# Substitutions in a minibinder against aminodeoxychorismate synthase component 2

The target was aminodeoxychorismate synthase component 2: MILLIDNYDSFTWNLYQYFCELGAQVEVRRNDEITLADIAAIAPRKIVISPGPCTPDESGISLDIIRHYSGTLPILGVCLGHQAIAQVFGARIIRAKQVMHGKTSPVTHTGQGVFRGLNNPLTVTRYHSLLIDPPSLPDCFEVTAWSETQEIMGIRHRQWDLEGVQFHPESILSEQGHELLNNFLHRADL

The starting design was a minibinder of 63 residues: DLKLLLYYLGLFFEKYGKEIKYYEEIIKEDPNNEEAKEDLAALKKDFEANFEFREKWYKKLSQ

Computed backbone of the complex, before any changes:
Amino acid sequence: MILLIDNYDSFTWNLYQYFCELGAQVEVRRNDEITLADIAAIAPRKIVISPGPCTPDESGISLDIIRHYSGTLPILGVCLGHQAIAQVFGARIIRAKQVMHGKTSPVTHTGQGVFRGLNNPLTVTRYHSLLIDPPSLPDCFEVTAWSETQEIMGIRHRQWDLEGVQFHPESILSEQGHELLNNFLHRADL
Amino acid sequence: DLKLLLYYLGLFFEKYGKEIKYYEEIIKEDPNNEEAKEDLAALKKDFEANFEFREKWYKKLSQ
């Protein structure tokens, strides 16, 4: 069972449906309607942090979940969730030079983590005004994907099952979105 | 379920409504802004694809 934390984003629906189509049991809870005690009672096997508006500081319980469960349960962060993961570990979140409003673009990637076996480059959809500031990314993370202008598009913790992507694999125009999310559901050593 | 779909549809229309209006106002003030026109076209294509996905689920969940 996957706990999907909804940061009040319309694309949480796509994430929910994509995981259901992959055969996962998914419980959706809003970032201000659940506590750490509630999560312990639910006993999820994995946690997904959804996209959302604003900055990670406005993501409700999302930061606390990452602090508490990193190294304990697998966590995937999408867009805002990706930024929240980086921020918990000390990265700075900065404004992008160009705001993306549903444009597709190619990302190059390492073939690691959620990118295992995917096309390289991979065409993805982006909806963001904020980015991880690359010099501020702590050494405990490796970068797994990049835009054409060398913006960070993916990160993965070197030790823990803790990963994020800046783009929206769950958007319909994103290439191999189901395969990417399936790699989170079914980790394999490669 | 249908309740979740309808909730997220509300957020969906609000998001795209604001973003389409944003580009339409830029183009209104500067009809020669070809970059804004390209961005609006891309946004509409993105909207249509993601709306079709929700429409398919609406049909499934309402039967």

The site on the target had a largely hydrophobic part, formed by Phe11, Trp13, Ile172 and Leu173. Beside it ran a polar stretch with Asp6, Asp9, Ser10 and Asn14, and farther along lay His101, Gly102, Lys103 and Tyr127. The binder laid two helices across this surface. No measurements entered into this work; every structure and outcome was computed. Each design was compared with the reference, meaning the best design up to that point.

1. We begin with Lys15→Glu, in the binder's first helix, where the lysine had rested against the target's Phe11 and Tyr127. The substitution was predicted to be neutral, and the starting design remained the reference. The glutamate hydrogen-bonded to both the side chain and the backbone of target Ser10, but it also brought a negative charge close to target Asp9. The new bonds and the repulsion may have roughly cancelled.

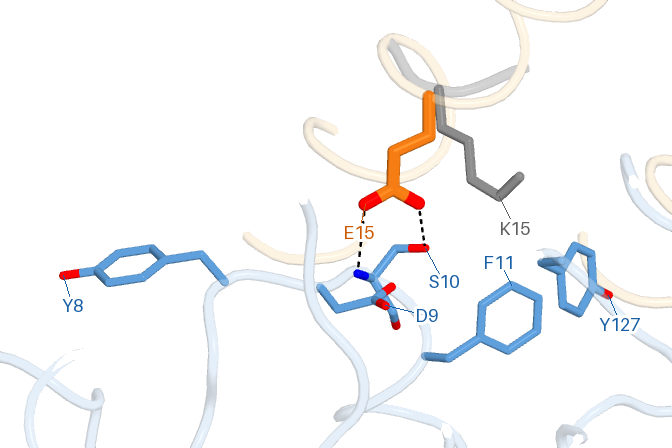
Lys15→Glu is shown near target Asp9, Ser10, Phe11 and Tyr127, with the old side chain in gray, the new one in orange and the target's residues in blue. Dashes in these pictures mark polar contacts in a single prediction; some don't hold up in repeat predictions, and the text doesn't count them.

2. Next came Arg54→Lys, in the second helix. The arginine had lain against target Trp13 and hydrogen-bonded to Asn14 and the backbone of Ser10. Computed binding went down, and the substitution was dropped. The lysine kept the Trp13 and Asn14 contacts but lost the bond to Ser10. A charge tucked into an interface needs polar partners to replace the water it gives up, and the lysine's charge was probably less well compensated.

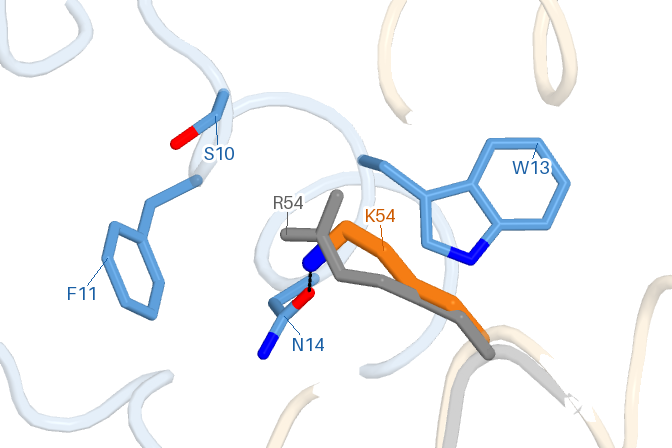
Arg54→Lys is shown with target Ser10, Phe11, Trp13 and Asn14.

3. This design combined Leu5→Phe and Leu11→Gln in the first helix with Arg54→Tyr and Trp57→Met in the second. Leu5 and Arg54 had both touched target Trp13, and Leu11 had covered target Asp9 and Ser10. Trp57 had spanned target Trp13, Gln17 and Glu21, with a hydrogen bond to the last. The set was predicted to be strongly deleterious and was discarded. Met57 no longer reached Glu21, Tyr54 lacked the arginine's bond to Ser10, and both Gln11 and the binder's unchanged Tyr8 lost contact with Asp9. The interface seemed to loosen in several places, so no single substitution could be blamed.

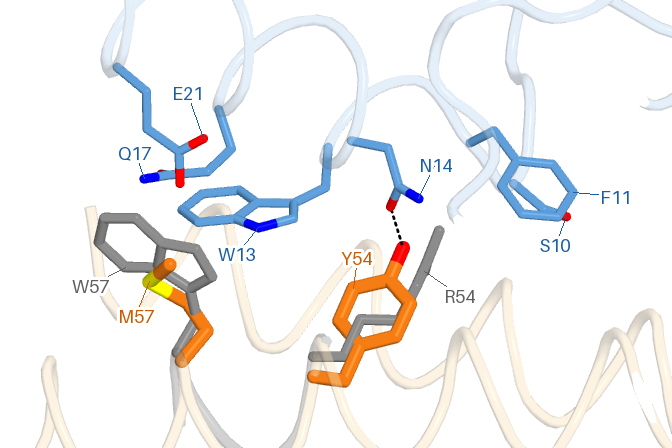
Arg54→Tyr and Trp57→Met are shown with target Ser10, Trp13, Asn14, Gln17 and Glu21.

4. Here the substitutions were Tyr7→Asn, Glu19→Gln, Lys45→Ile and Asp46→Thr. In the first helix, Tyr7 had leaned on target Arg30 and Glu19 on target His101. In the second, Lys45 had grazed target Leu173, while Asp46 had sat against target Gly102 and hydrogen-bonded to Tyr127. By the model, this design was far less likely to bind, and the reference stood. The binder could not be placed on the target with confidence, which left no new contacts to explain the result.

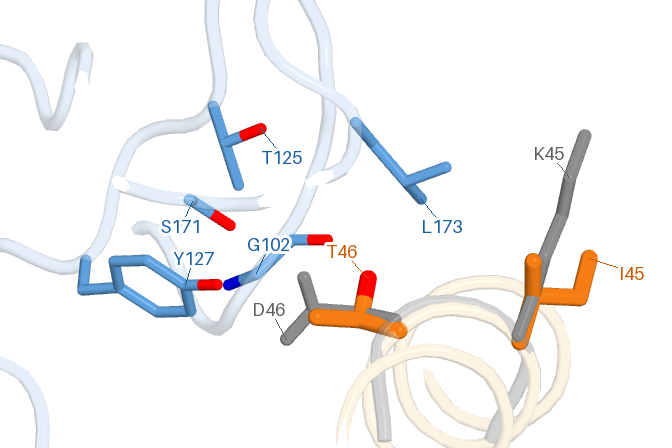
Asp46→Thr and Lys45→Ile are laid onto the reference's pose, with target Gly102, Thr125, Tyr127, Ser171 and Leu173.

5. Glu19→Met changed the first-helix residue that had rested on target His101. Computed binding went up, and this design became the reference. The methionine kept the His101 contact and also reached target Tyr127, while the binder's Lys15 formed a salt bridge with target Asp9. A flexible, nonpolar side chain probably suited the two aromatic rings better than a carboxylate had.

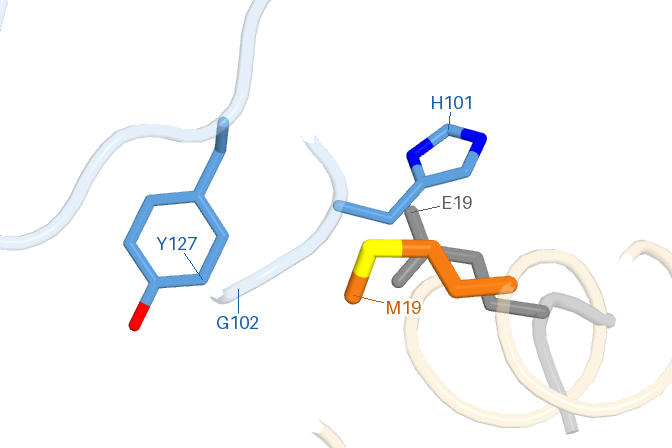
Glu19→Met is shown with target His101, Gly102 and Tyr127.

6. Tyr8→Trp enlarged a ring in the binder's first helix. The tyrosine had hydrogen-bonded to target Asp6 and nestled among Asp9, Ser10, Thr12 and Trp13. The substitution was predicted to be deleterious, so the tyrosine stayed. The tryptophan still bonded to Asp6 and touched Thr12 and Trp13, but it traded Asp9 and Ser10 for target Val28. The binder's Phe53 also lost contact with Trp13. The larger ring apparently fitted this spot less well and may have nudged its neighbours.

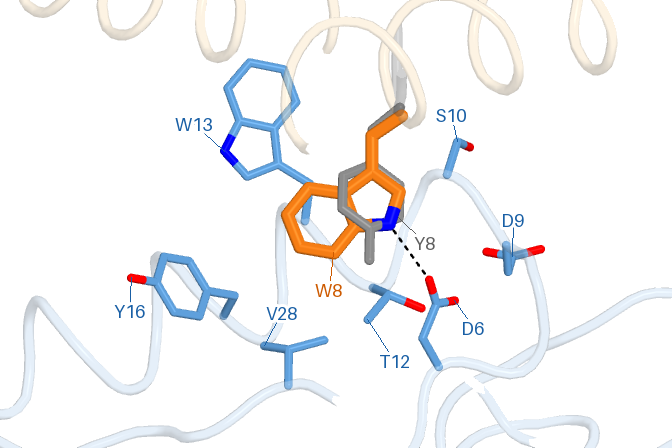
The binder's Tyr8→Trp is shown with target Asp6, Asp9, Ser10, Thr12, Trp13 and Val28.

7. Lys15→Arg kept the positive charge of a residue that now paired with target Asp9. Computed binding stayed about level, and the lysine was retained. The arginine preserved the salt bridge and added a hydrogen bond to the backbone of target Tyr127, while the binder's Tyr16 slipped off target Phe11. The gain may simply have offset the loss.

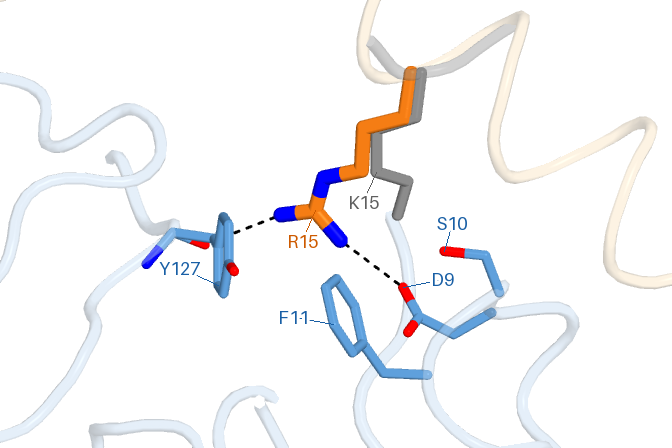
Lys15→Arg is shown with target Asp9, Ser10, Phe11 and Tyr127.

8. Leu4→Ile, in the first helix, came together with Ala42→Lys, Leu43→Val and Leu61→Arg in the second. The old residues had made only glancing contacts: Leu4 and Leu61 with target Trp13, Ala42 with target Gly102, and Leu43 with target His101 and Gly102. Computed binding fell sharply, and none of the substitutions was kept. No reliable bound arrangement emerged, and the old contacts did not explain so large a drop. Possibly the β-branched isoleucine and valine weakened the helices, or the lysine lacked room.

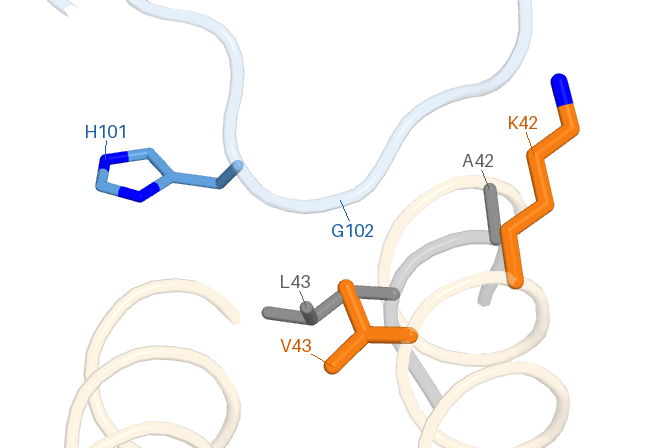
Leu43→Val and Ala42→Lys are shown with target His101 and Gly102.

9. Arg54→Met removed the charge from the residue that had lain on target Trp13 and bonded to Ser10 and Asn14. The model rated this design more likely to bind, and it became the reference, now carrying Met19 and Met54. The methionine gave up both hydrogen bonds and kept only the Trp13 contact. Elsewhere, the binder's Leu61 settled onto Trp13, and its Phe12 and Lys15 engaged Ser10. Recall that lysine had lost just one of those bonds and fared worse. Together, the results suggested that this position cared more about nonpolar packing, and that a charge here carried a cost.

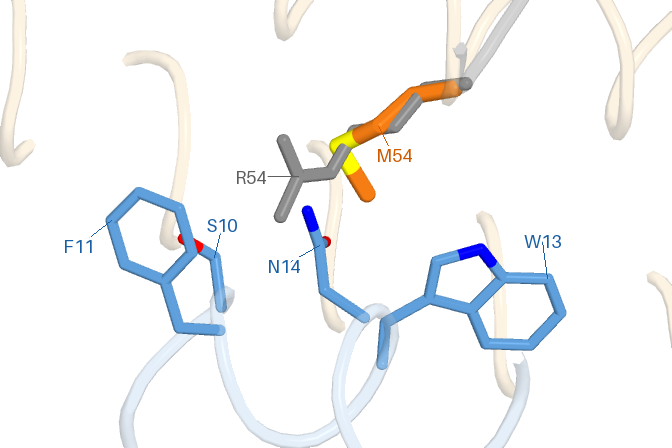
Arg54→Met is shown with target Ser10, Phe11, Trp13 and Asn14.

10. Lys15→Glu then returned on the new reference, where the lysine had paired with target Asp9, bonded to Ser10 and touched Phe11. The prediction was again neutral, and the reference did not change. As before, the glutamate bonded to the side chain and backbone of Ser10 while sitting near the like-charged Asp9. Either charge, it seemed, could find a polar partner here.

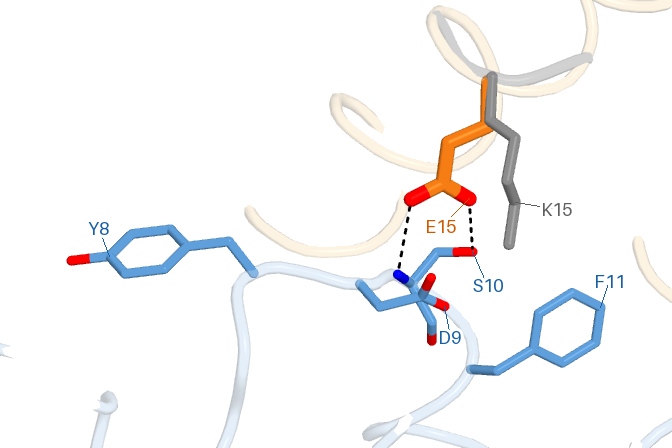
Lys15→Glu is shown with target Tyr8, Asp9, Ser10 and Phe11.

11. This design carried Tyr7→Ile, Phe12→His, Lys15→Val and Leu43→Tyr. Tyr7 had rested on target Arg30, Phe12 on target Ser10, and Lys15 among target Asp9, Ser10 and Phe11, while Leu43 had skimmed target His101 and Gly102. Computed binding went down steeply, and the design was set aside. His12 reached target Phe11 and Tyr43 reached target Tyr127, but Ile7 and Val15 scarcely met the target, and the binder's Tyr16 lost a hydrogen bond to Tyr127. The first helix probably lost part of its hold, though the individual effects could not be separated.

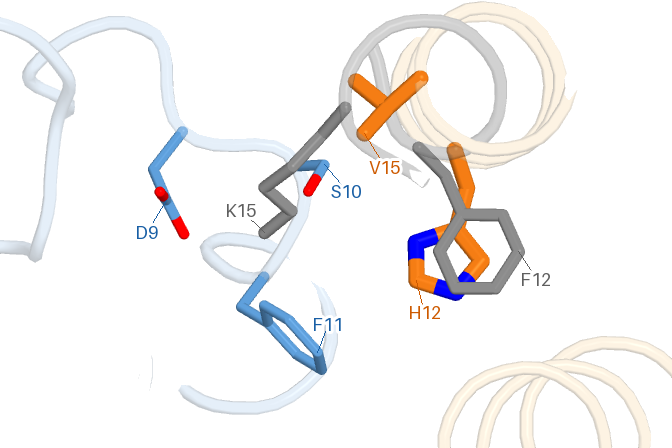
Lys15→Val and Phe12→His are shown with target Asp9, Ser10 and Phe11.

12. Tyr16→Phe, in the binder's first helix, removed only the hydroxyl from a residue that had hydrogen-bonded to target Tyr127. It was predicted to be strongly deleterious, and the tyrosine was kept. The phenylalanine lay against Tyr127 without the bond, and the binder's Asp46 and Leu61 lost their contacts with target Gly102 and Trp13, respectively. The tyrosine may have helped to seat both helices, a role broader than one hydrogen bond.

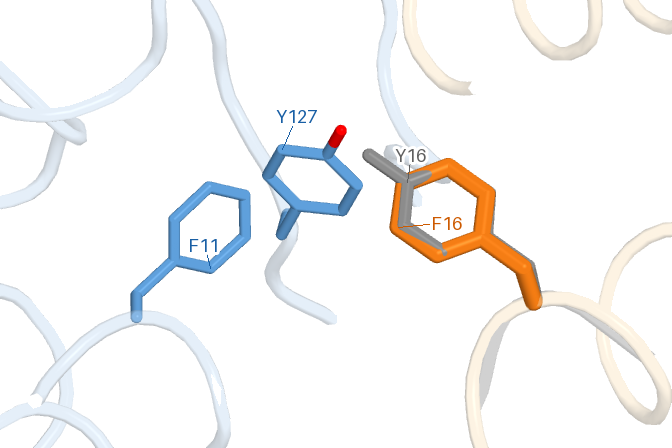
The binder's Tyr16→Phe is shown with target Phe11 and Tyr127.

13. Asp1→Gln, at the binder's amino terminus, was combined with Lys15→Glu, Ile20→Phe and Lys28→Ala in the first helix. Only Lys15 had made steady contact with the target, at Asp9, Ser10 and Phe11. The combination was predicted to be beneficial, and all four substitutions passed into the new reference. Gln1 hydrogen-bonded to target Gln17, Glu15 made its familiar bonds to Ser10, and Phe20 and Ala28 had no lasting target contact. Since Glu15 alone had been neutral, the gain probably involved the others. The Gln1 bond was one candidate, but effects within the binder were also possible.

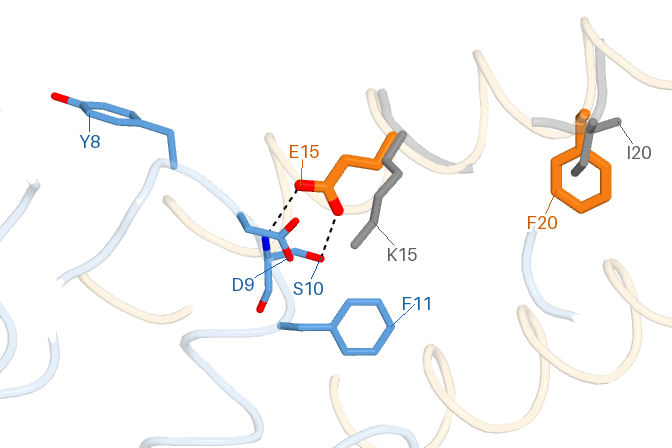
Lys15→Glu and Ile20→Phe are shown with target Tyr8, Asp9, Ser10 and Phe11.

14. Tyr7→Trp, Glu15→Leu, Asp39→Lys and Leu43→Glu were tried together. Tyr7 had bonded to target Asp6 and leaned on Arg30, and Glu15 had bonded to target Ser10. In the second helix, Asp39 had formed a salt bridge with target Lys103, and Leu43 had brushed target His101 and Gly102. The model found this design much less likely to bind, and it was not carried forward. Its position on the target was too uncertain to read contacts from. A positive charge facing Lys103 was a plausible liability, although no design tested it alone.

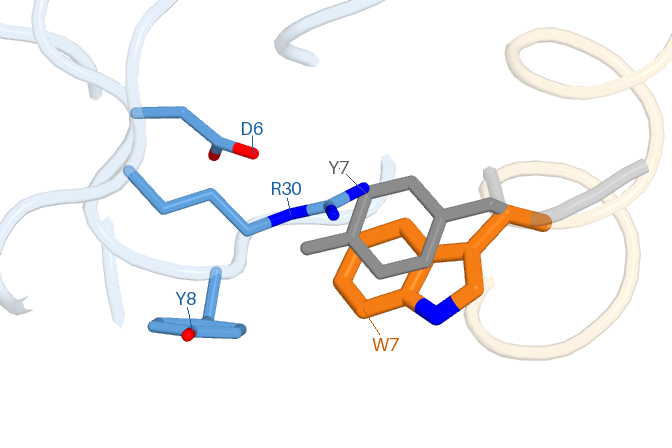
Tyr7→Trp is shown with target Asp6, Tyr8 and Arg30.

15. Tyr16→Met replaced a binder residue that, in this reference, had only lightly touched target Phe11 and Tyr127. Computed binding went down by a wide margin, and the reference held. The methionine touched the same residues just as lightly. The binder's Leu4 left target Trp13, while its Asp46 and Met54 gained contacts with target Ser171 and Ser10, respectively. These shifts did not account for the drop. With phenylalanine also disfavoured, the tyrosine may have supported the binder's own shape or seating.

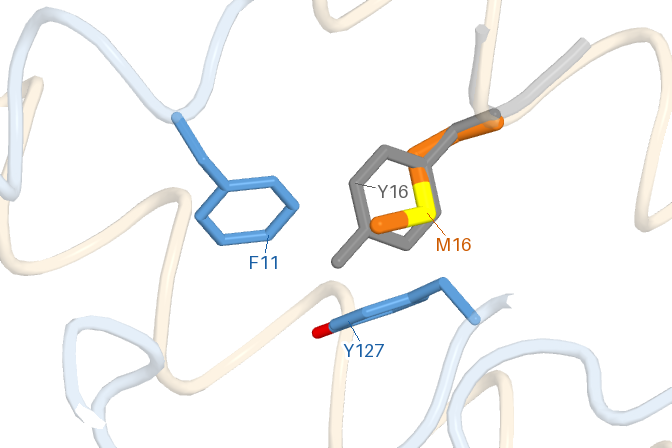
The binder's Tyr16→Met is shown with target Phe11 and Tyr127.

The best design overall was design 13: QLKLLLYYLGLFFEEYGKMFKYYEEIIAEDPNNEEAKEDLAALKKDFEANFEFMEKWYKKLSQ

It differed from the start by Asp1→Gln, Lys15→Glu, Glu19→Met, Ile20→Phe, Lys28→Ala and Arg54→Met. By the model, it was far more likely to bind than the starting design, and its interface was predicted with confidence.

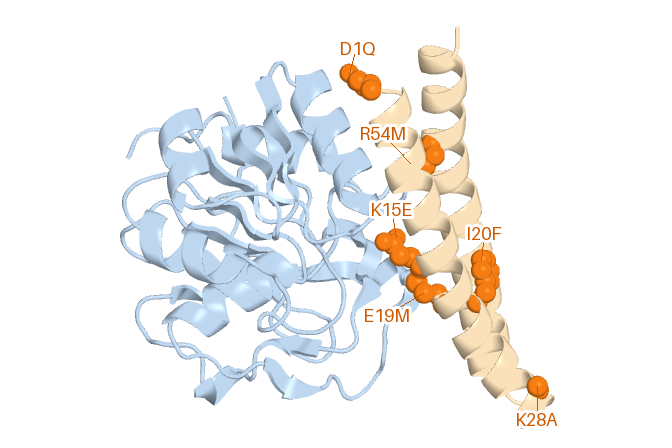
The whole final complex is shown with the target in pale blue, the binder in pale orange and the side chains that differ from the start as orange spheres.

So what did this target want from a binder? The predictions favoured nonpolar side chains around target Trp13, supplied by the binder's Leu4, Leu5, Phe53, Met54, Trp57 and Leu61. They also favoured methionine at binder position 19, against target His101 and Tyr127. The two methionines were the only substitutions predicted to help on their own, and each replaced a charge beside an aromatic ring. Tyrosine was preferred at binder positions 8 and 16, while position 15 accepted long polar side chains of either charge.

The best design also kept Tyr7 against target Asp6 and Arg30, Asp39 paired with target Lys103, Asp46 bonded to target Tyr127, and Asn50 bonded to target Ser171 and Ile172, although none of these was tested singly. The predictions argued against tryptophan at binder position 8, lysine at 54, and phenylalanine or methionine at 16. They also argued against replacing several interface residues at once, since every design that did so lost heavily in computed binding.